Q: What stands out at this site on the thioredoxin-like fold domain-containing protein from Sulfuriflexus mobilis?

A: A phenylalanine in a target loop, which offers both an aromatic ring for packing and a backbone for strand pairing. The structures and binding outcomes here are all computed, and none has been tested by experiment.

Q: The target sequence is: MKLVLLLAGPYSSCVKTQQIWQETCTKQNIELEVIDLEHTQGQALADRLNLKSFPALILSQKVIAVGNPDKQKAEKIMAGLIANAAR

The starting minibinder, 71 residues long, is: MTEEELEYYERIFRYLARRAIRRNGKDANFKLYIFDENGKIVASFVSKNGKHFIYAYDGDKRVLYREIEID

A model of the two together, with the target as the first chain:
């Protein structure tokens, strides 16, 4: 399972969100790719998925979460992803 | 929020809005949102009735940053 975190710049809210998702993915040995919207790849992904809100967490071309969860919310989302993948 | 940060958001909004308008027409109504670490909006884009606005947020107050043209 590989997750993509699409960030809206190097600003303080995105830095914290990146840290939270990186820690959460590392605990579960899950690969995380971080892409910023300033890059063509990030812009193309946002357009392809018609994303309206940022930052966004994406799995397999589907938006899983938007915004900036705290650590506990991120862990709950991750637990749900792992449970769904085990089916 | 700095002017550099708002200019970054404007670049992103212009790209995504141009794509959305090309798909849905000049009069398409839609919004884009950037959230901070606390789940609050820091910037938004509004397309309404052919007009396009970028807002910055000062706490719970929405402040017009710029009206722009999307080509």

How do they meet?

A: The binder's first strand pairs with the backbone of target Lys52 and of that phenylalanine, Phe54. Its first helix runs from target Tyr11, past Leu37 and Gln43, to Asp47. The loop after the strand reaches target Ser13, Lys16 and Asn68. Each candidate changes the binder and is compared with the best design so far.

Q: Is the Y33K variant a poorer binder than the starting design?

A: No, it is predicted to be equivalent. Tyr33, in the binder's strand, pairs with target Lys52 and Phe54 and rests against Ser53. Lys33 makes no lasting contact and the binder docks differently, so the tie says little about the side chain.

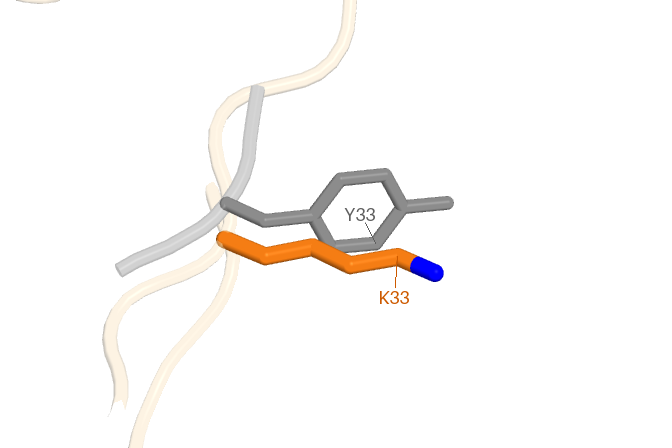
Y33K with the old binder overlaid on the new pose, old side chain gray and new orange; target residues, blue in close-ups, are too distant to appear. Here and below, any dashes link polar atoms that lie close in one sampled model; the text goes by what most predictions agree on, which may be fewer bonds.

Q: Should I expect L32F/F35S to boost binding?

A: No, expect no change. In the binder's strand, Phe32 meets target Lys52 as leucine does. Ser35 gives up packing against target Ser53 and Gly67 but retains the backbone hydrogen bonds to Phe54 and Asn68, which may matter more than the ring.

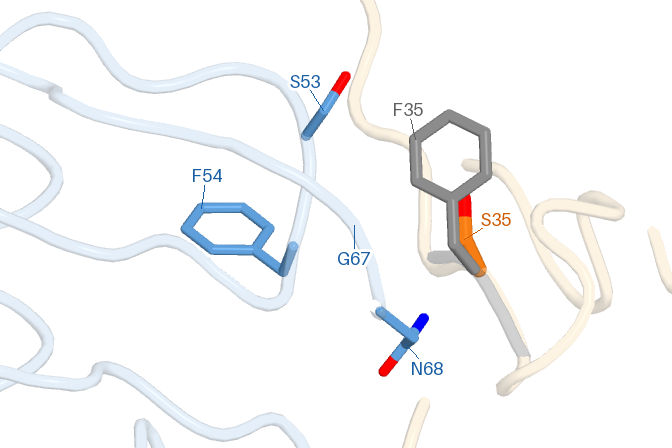
F35S beside target Ser53, Phe54, Gly67 and Asn68.

Q: Which binds more tightly, R19E/D36E or the starting design?

A: The starting design is predicted to, by far. The variant finds no reliable docking position. Helix residue Arg19 forms a salt bridge with target Asp47, which glutamate would plausibly repel. The binder's loop Asp36, whose backbone bonds to target Asn68, changes too, so the cause isn't isolated.

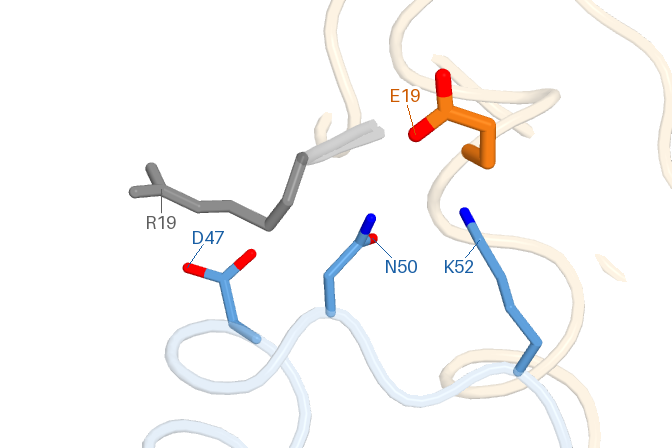
R19E overlaid on the earlier design's pose, near target Asp47, Asn50 and Lys52.

Q: Should I prioritize F35Y/E37R?

A: No, predicted binding falls. Binder Tyr35 reproduces the phenylalanine's contacts. In the loop, Arg37 lies against target Ser13 and Lys16 as glutamate does, but puts a positive charge beside that lysine. Repulsion is a reasonable suspect, though neither change appears alone.

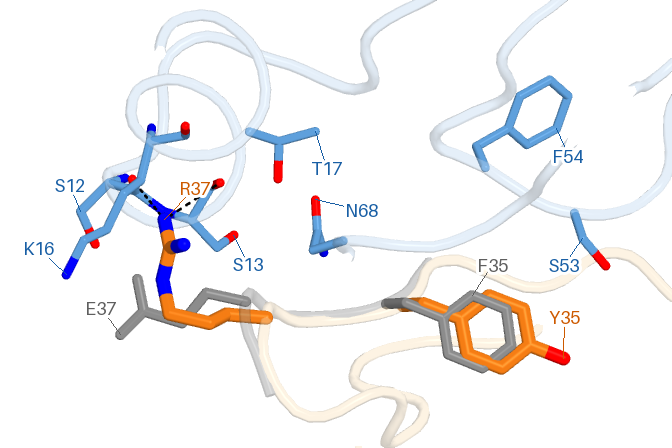
F35Y/E37R with target residues including Ser13, Lys16, Ser53 and Phe54.

Q: Is G39N a poorer binder than the starting design?

A: No, it is predicted to be better, and it becomes the best design so far. Gly39, in the binder's loop, has no stable target contact. Asparagine lies against target Asn68 and hydrogen-bonds to its backbone. That added polar anchor seems to outweigh lost packing between binder Glu37 and target Lys16.

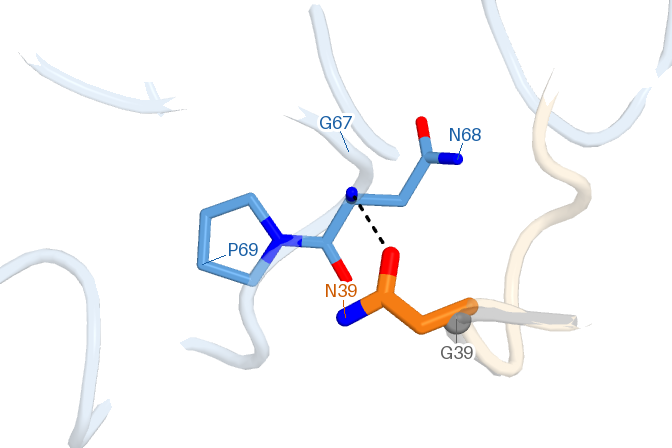
G39N beside target Gly67, Asn68 and Pro69.

Q: Should I expect a boost from adding K31E?

A: No, predicted binding stays about level. This binder strand position only grazes target Lys52 with either residue, probably too remotely for the charge reversal to matter.

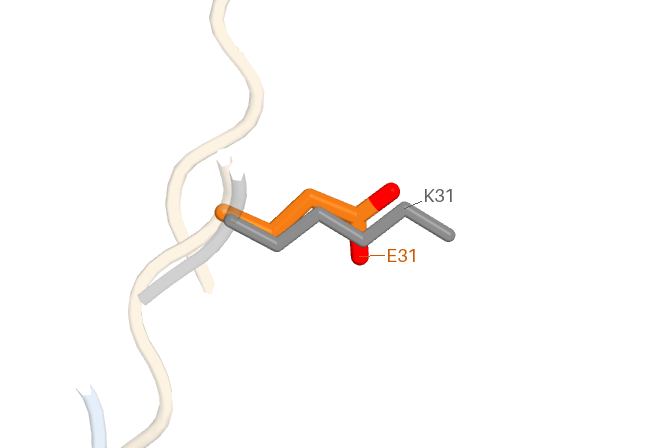
K31E, with no target residue near enough to draw.

Q: Which binds more tightly, E37P or the best design so far?

A: The best design so far, by prediction. Binder Pro37 touches target Ser13 just as glutamate does, so contacts don't explain the decline. Proline may constrain the loop awkwardly, or the negative charge near target Lys16 may be missed.

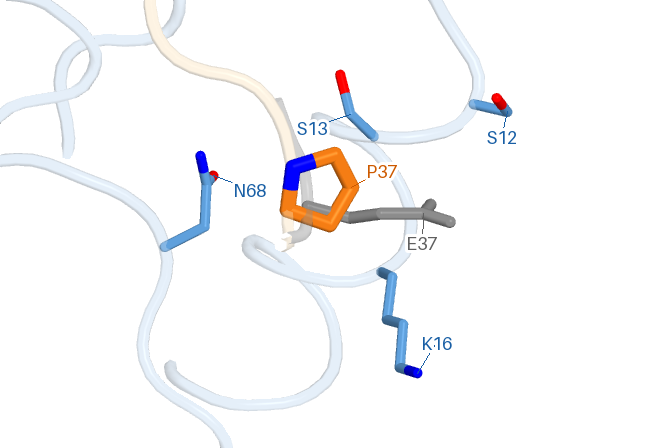
E37P near target Ser12, Ser13, Lys16 and Asn68.

Q: Should I prioritize Y8H/K31E?

A: No, modelled binding drops. Tyr8, in the binder's helix, nestles against target Ala8, Gly9, Tyr11 and Glu38, hydrogen-bonding to Asp36 and the Gly9 backbone. Histidine bonds instead to Glu38 and the Ala8 backbone. Since K31E alone is neutral, the smaller, more polar ring is the likely cause.

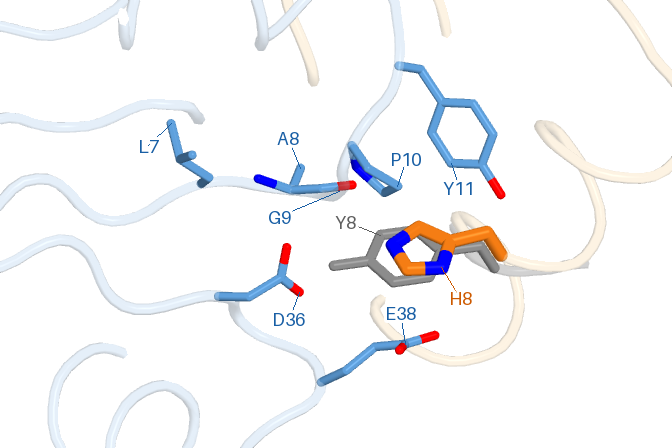
Y8H among target residues including Ala8, Gly9, Tyr11, Asp36 and Glu38.

Q: Is Y15M/L32I a poorer binder than the best design so far?

A: No, it is predicted to bind better, and both changes join G39N. Helix residue Met15 rests on target Gln43 as tyrosine does. In the strand, Ile32 keeps leucine's contact with target Lys52 and also reaches Phe54, a suitable hydrophobic partner. Binder Arg11 gains a salt bridge to target Glu38, while binder Arg19 loses its bridge to Asp47. The credit can't be divided between the changes.

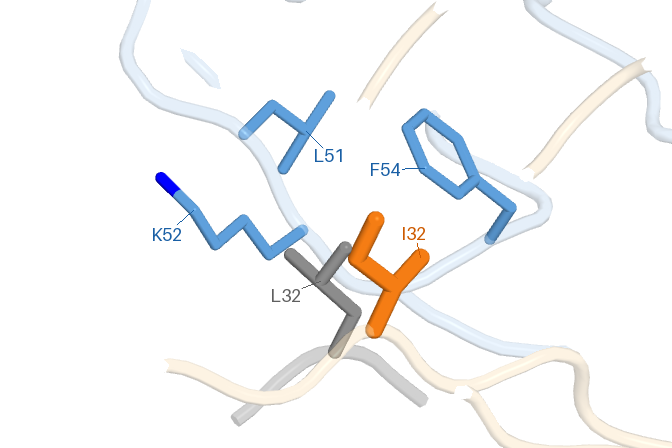
L32I beside target Leu51, Lys52 and Phe54.

Q: Should I expect I32V/E37D to boost binding?

A: No, expect a steep decline. The binder's shorter Val32 still meets target Phe54 but loses Lys52, as does binder Phe30. Asp37 makes new hydrogen bonds to target Lys16 and Thr17, where glutamate only brushes the surface. Those bonds apparently can't make up for looser strand packing, although either change could be responsible.

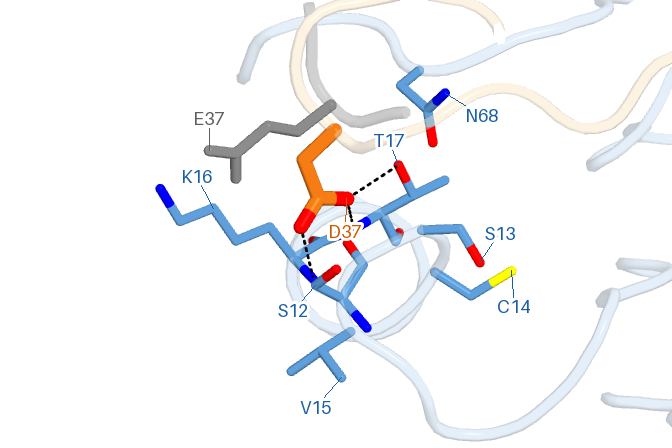
E37D near target residues including Ser13, Lys16, Thr17 and Asn68.

Q: Which binds more tightly, R19F or the best design so far?

A: Neither; they look equivalent in the predictions. Binder Arg19 lies across target Gln43, Ala44 and Asp47, and phenylalanine keeps all but Ala44. Nearby, binder Arg22 picks up a salt bridge to Asp47, which may compensate.

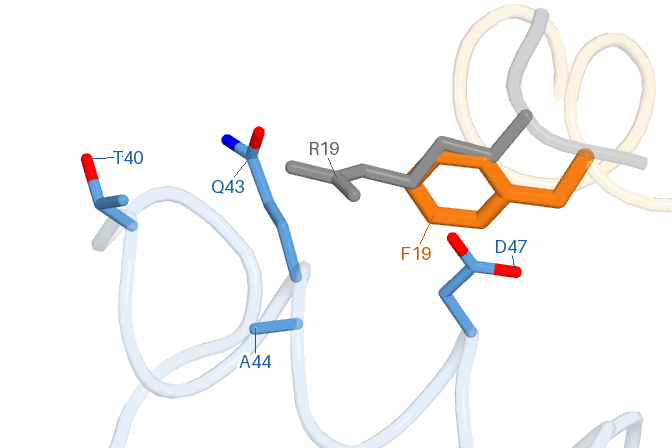
R19F beside target Thr40, Gln43, Ala44 and Asp47.

Q: Should I prioritize K31E/Y33K?

A: There's no particular reason to, as predicted binding is unchanged. Binder position 31 stays at the fringe, and Lys33 preserves the pairing with target Lys52 and Phe54. That pairing uses backbone atoms, so it can survive a very different side chain.

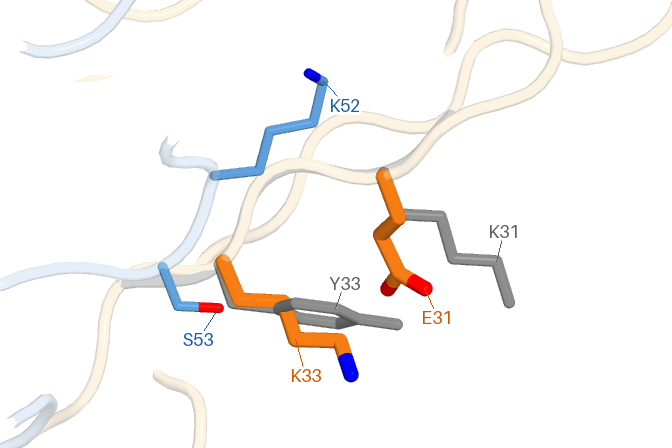
K31E/Y33K near target Lys52 and Ser53.

Q: Is Y8F/R23E a poorer binder than the best design so far?

A: No, it is modelled as equivalent, though the binder shifts. Without a hydroxyl, binder Phe8 loses tyrosine's hydrogen bonds but packs against target Gly9, Pro10, Tyr11, Leu37 and Glu38. Further along the helix, Glu23 gives up arginine's salt bridge to target Asp47 and only skims Asn50. The rearrangement may offset these losses.

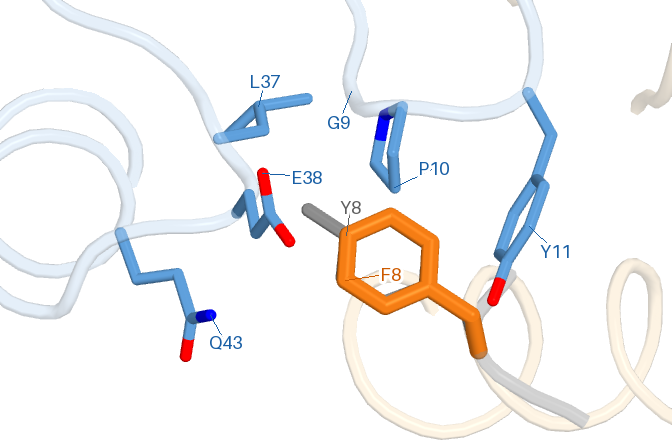
Y8F with the old binder overlaid on the new pose, near target residues including Pro10, Tyr11, Leu37 and Glu38.

Q: Should I expect A20I to boost binding?

A: Yes, a boost is predicted, and the change is carried forward. Ala20, in the binder's helix, hardly reaches target Asp47 and Lys52. Isoleucine extends far enough to pack against Lys52, presumably along its hydrocarbon stem. Binder Arg23 loses a hydrogen bond to the Asp47 backbone but keeps the salt bridge.

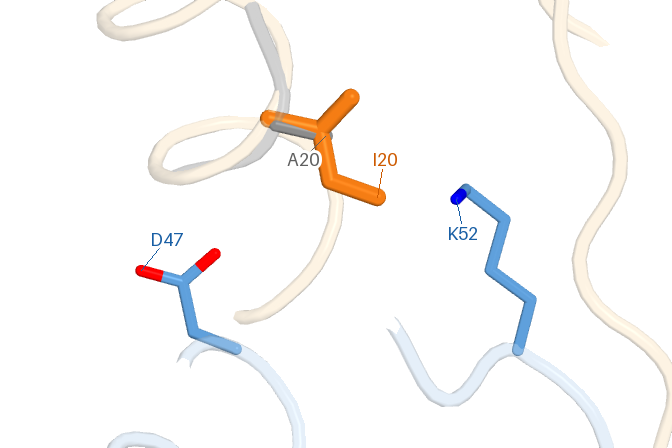
A20I beside target Asp47 and Lys52.

Q: With Ile20 in place, which binds more tightly, R19F or the best design so far?

A: The best design so far is predicted to. Phe19 again misses target Ala44, and binder Leu16 loses contact with target Leu37 and Gln43. This time no new Arg22 salt bridge appears, which may be why a previously neutral change now carries a cost.

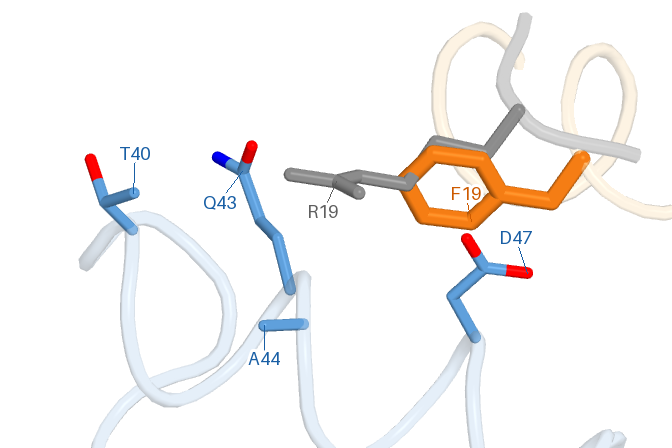
R19F near target Thr40, Gln43, Ala44 and Asp47.

Q: Should I prioritize Y33K on this design?

A: Not particularly; computed binding holds steady. Binder Leu16 loses its touch on target Leu37, but the strand still pairs with target Lys52 and Phe54, again suggesting that position 33 works through its backbone.

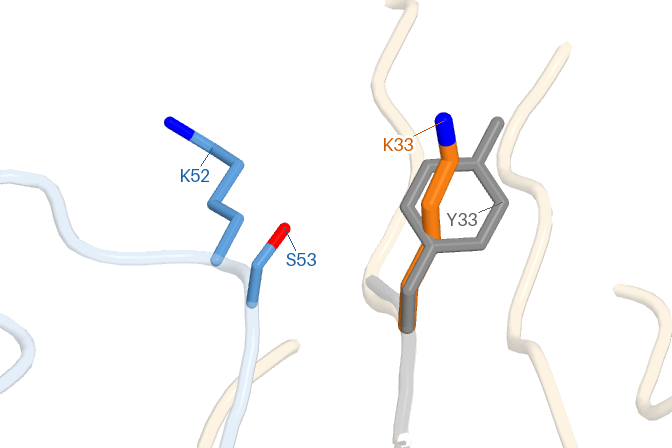
Y33K near target Lys52 and Ser53.

Q: Is Y8H/R19F a poorer binder than the best design so far?

A: Yes, it is predicted to be poorer. Binder His8 trades tyrosine's hydrogen bonds to target Gly9 and Asp36 for a bond to the Ala8 backbone, and Phe19 misses target Ala44. R19F alone already lowers predicted binding here, so histidine's share is uncertain.

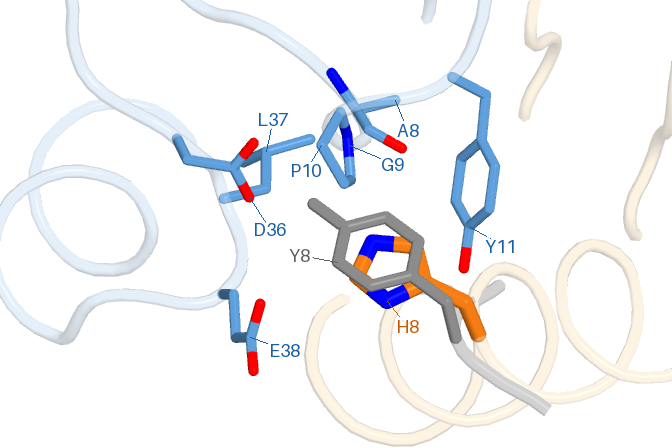
Y8H among target residues including Ala8, Gly9, Tyr11, Asp36 and Glu38.

Q: Should I expect R23Q/K31N to boost binding?

A: No, expect a large decline. Binder Gln23 reduces the salt bridge with target Asp47 to a hydrogen bond, while Asn31 stays marginal. Binder Leu16 and Arg19 also lose some packing. The missing charge may contribute, but R23E is tolerated alongside Y8F in a shifted pose, so the bridge alone doesn't explain the size of the drop.

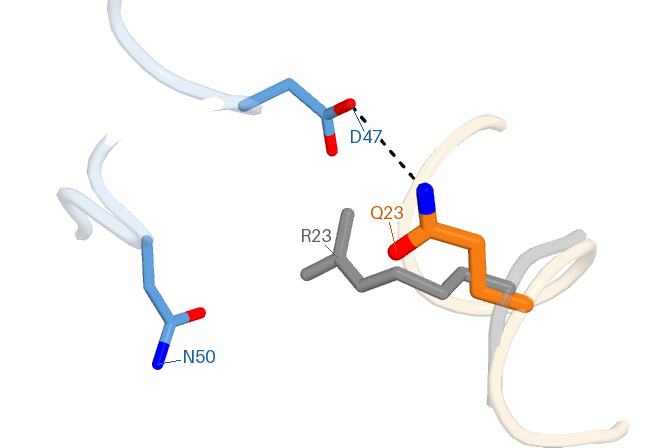
R23Q beside target Asp47 and Asn50.

Q: Which binds more tightly, Y8Q/Y33W or the best design so far?

A: The predictions favor the best design so far. Binder Gln8 loses tyrosine's packing and hydrogen bonds, only grazing target Gly9, Pro10 and Glu38. Trp33 maintains the strand pairing, so the missing ring at position 8 is the likelier cause.

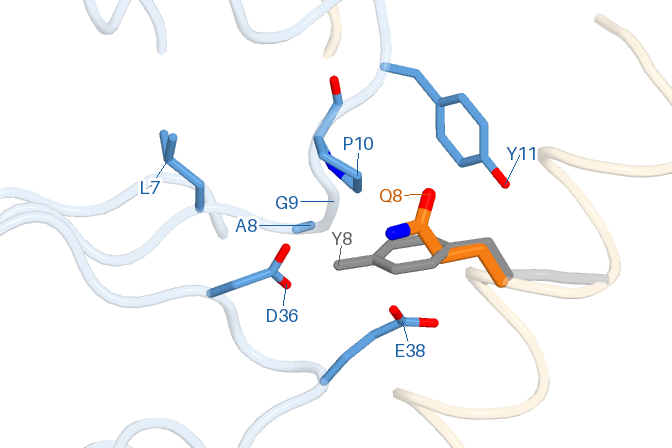
Y8Q among target residues including Gly9, Pro10, Tyr11, Asp36 and Glu38.

Q: Which design comes out best overall?

A: The one carrying Y15M/A20I/L32I/G39N. Its interface is modelled with confidence, and it is predicted to bind far better than the starting design.

Its sequence is: MTEEELEYYERIFRMLARRIIRRNGKDANFKIYIFDENNKIVASFVSKNGKHFIYAYDGDKRVLYREIEID

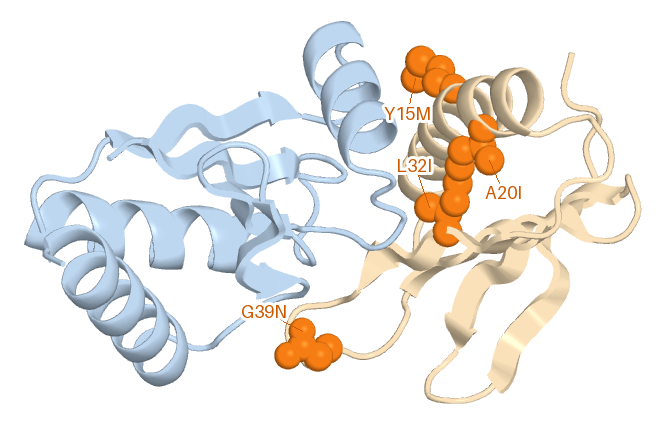
The final complex, target pale blue and binder pale orange, with side chains that differ from the start as orange spheres.

Q: So what does this target want from a binder?

A: The predictions favor a strand whose backbone, at binder positions 33 and 35, bonds to target Lys52, Phe54 and Asn68, with some freedom in those side chains. They favor hydrophobic packing around target Lys52 and Phe54, from binder Ile20 and Leu16 and from Ile32, which arrives together with Met15. Binder Asn39 adds a polar anchor at target Asn68.

Along the binder's helix, position 8 does best with a large aromatic ring against target Gly9 and Tyr11. Arginines at 11, 19 and 23 suit the acidic stretch formed by target Glu38 and Asp47. Binder position 31 appears to contribute little.

The predictions argue against proline at binder position 37, histidine or glutamine at 8, and phenylalanine at 19 once Ile20 is present. Glutamate at 19, glutamine at 23, valine at 32, and arginine or aspartate at 37 also call for caution, though each appears only alongside another change.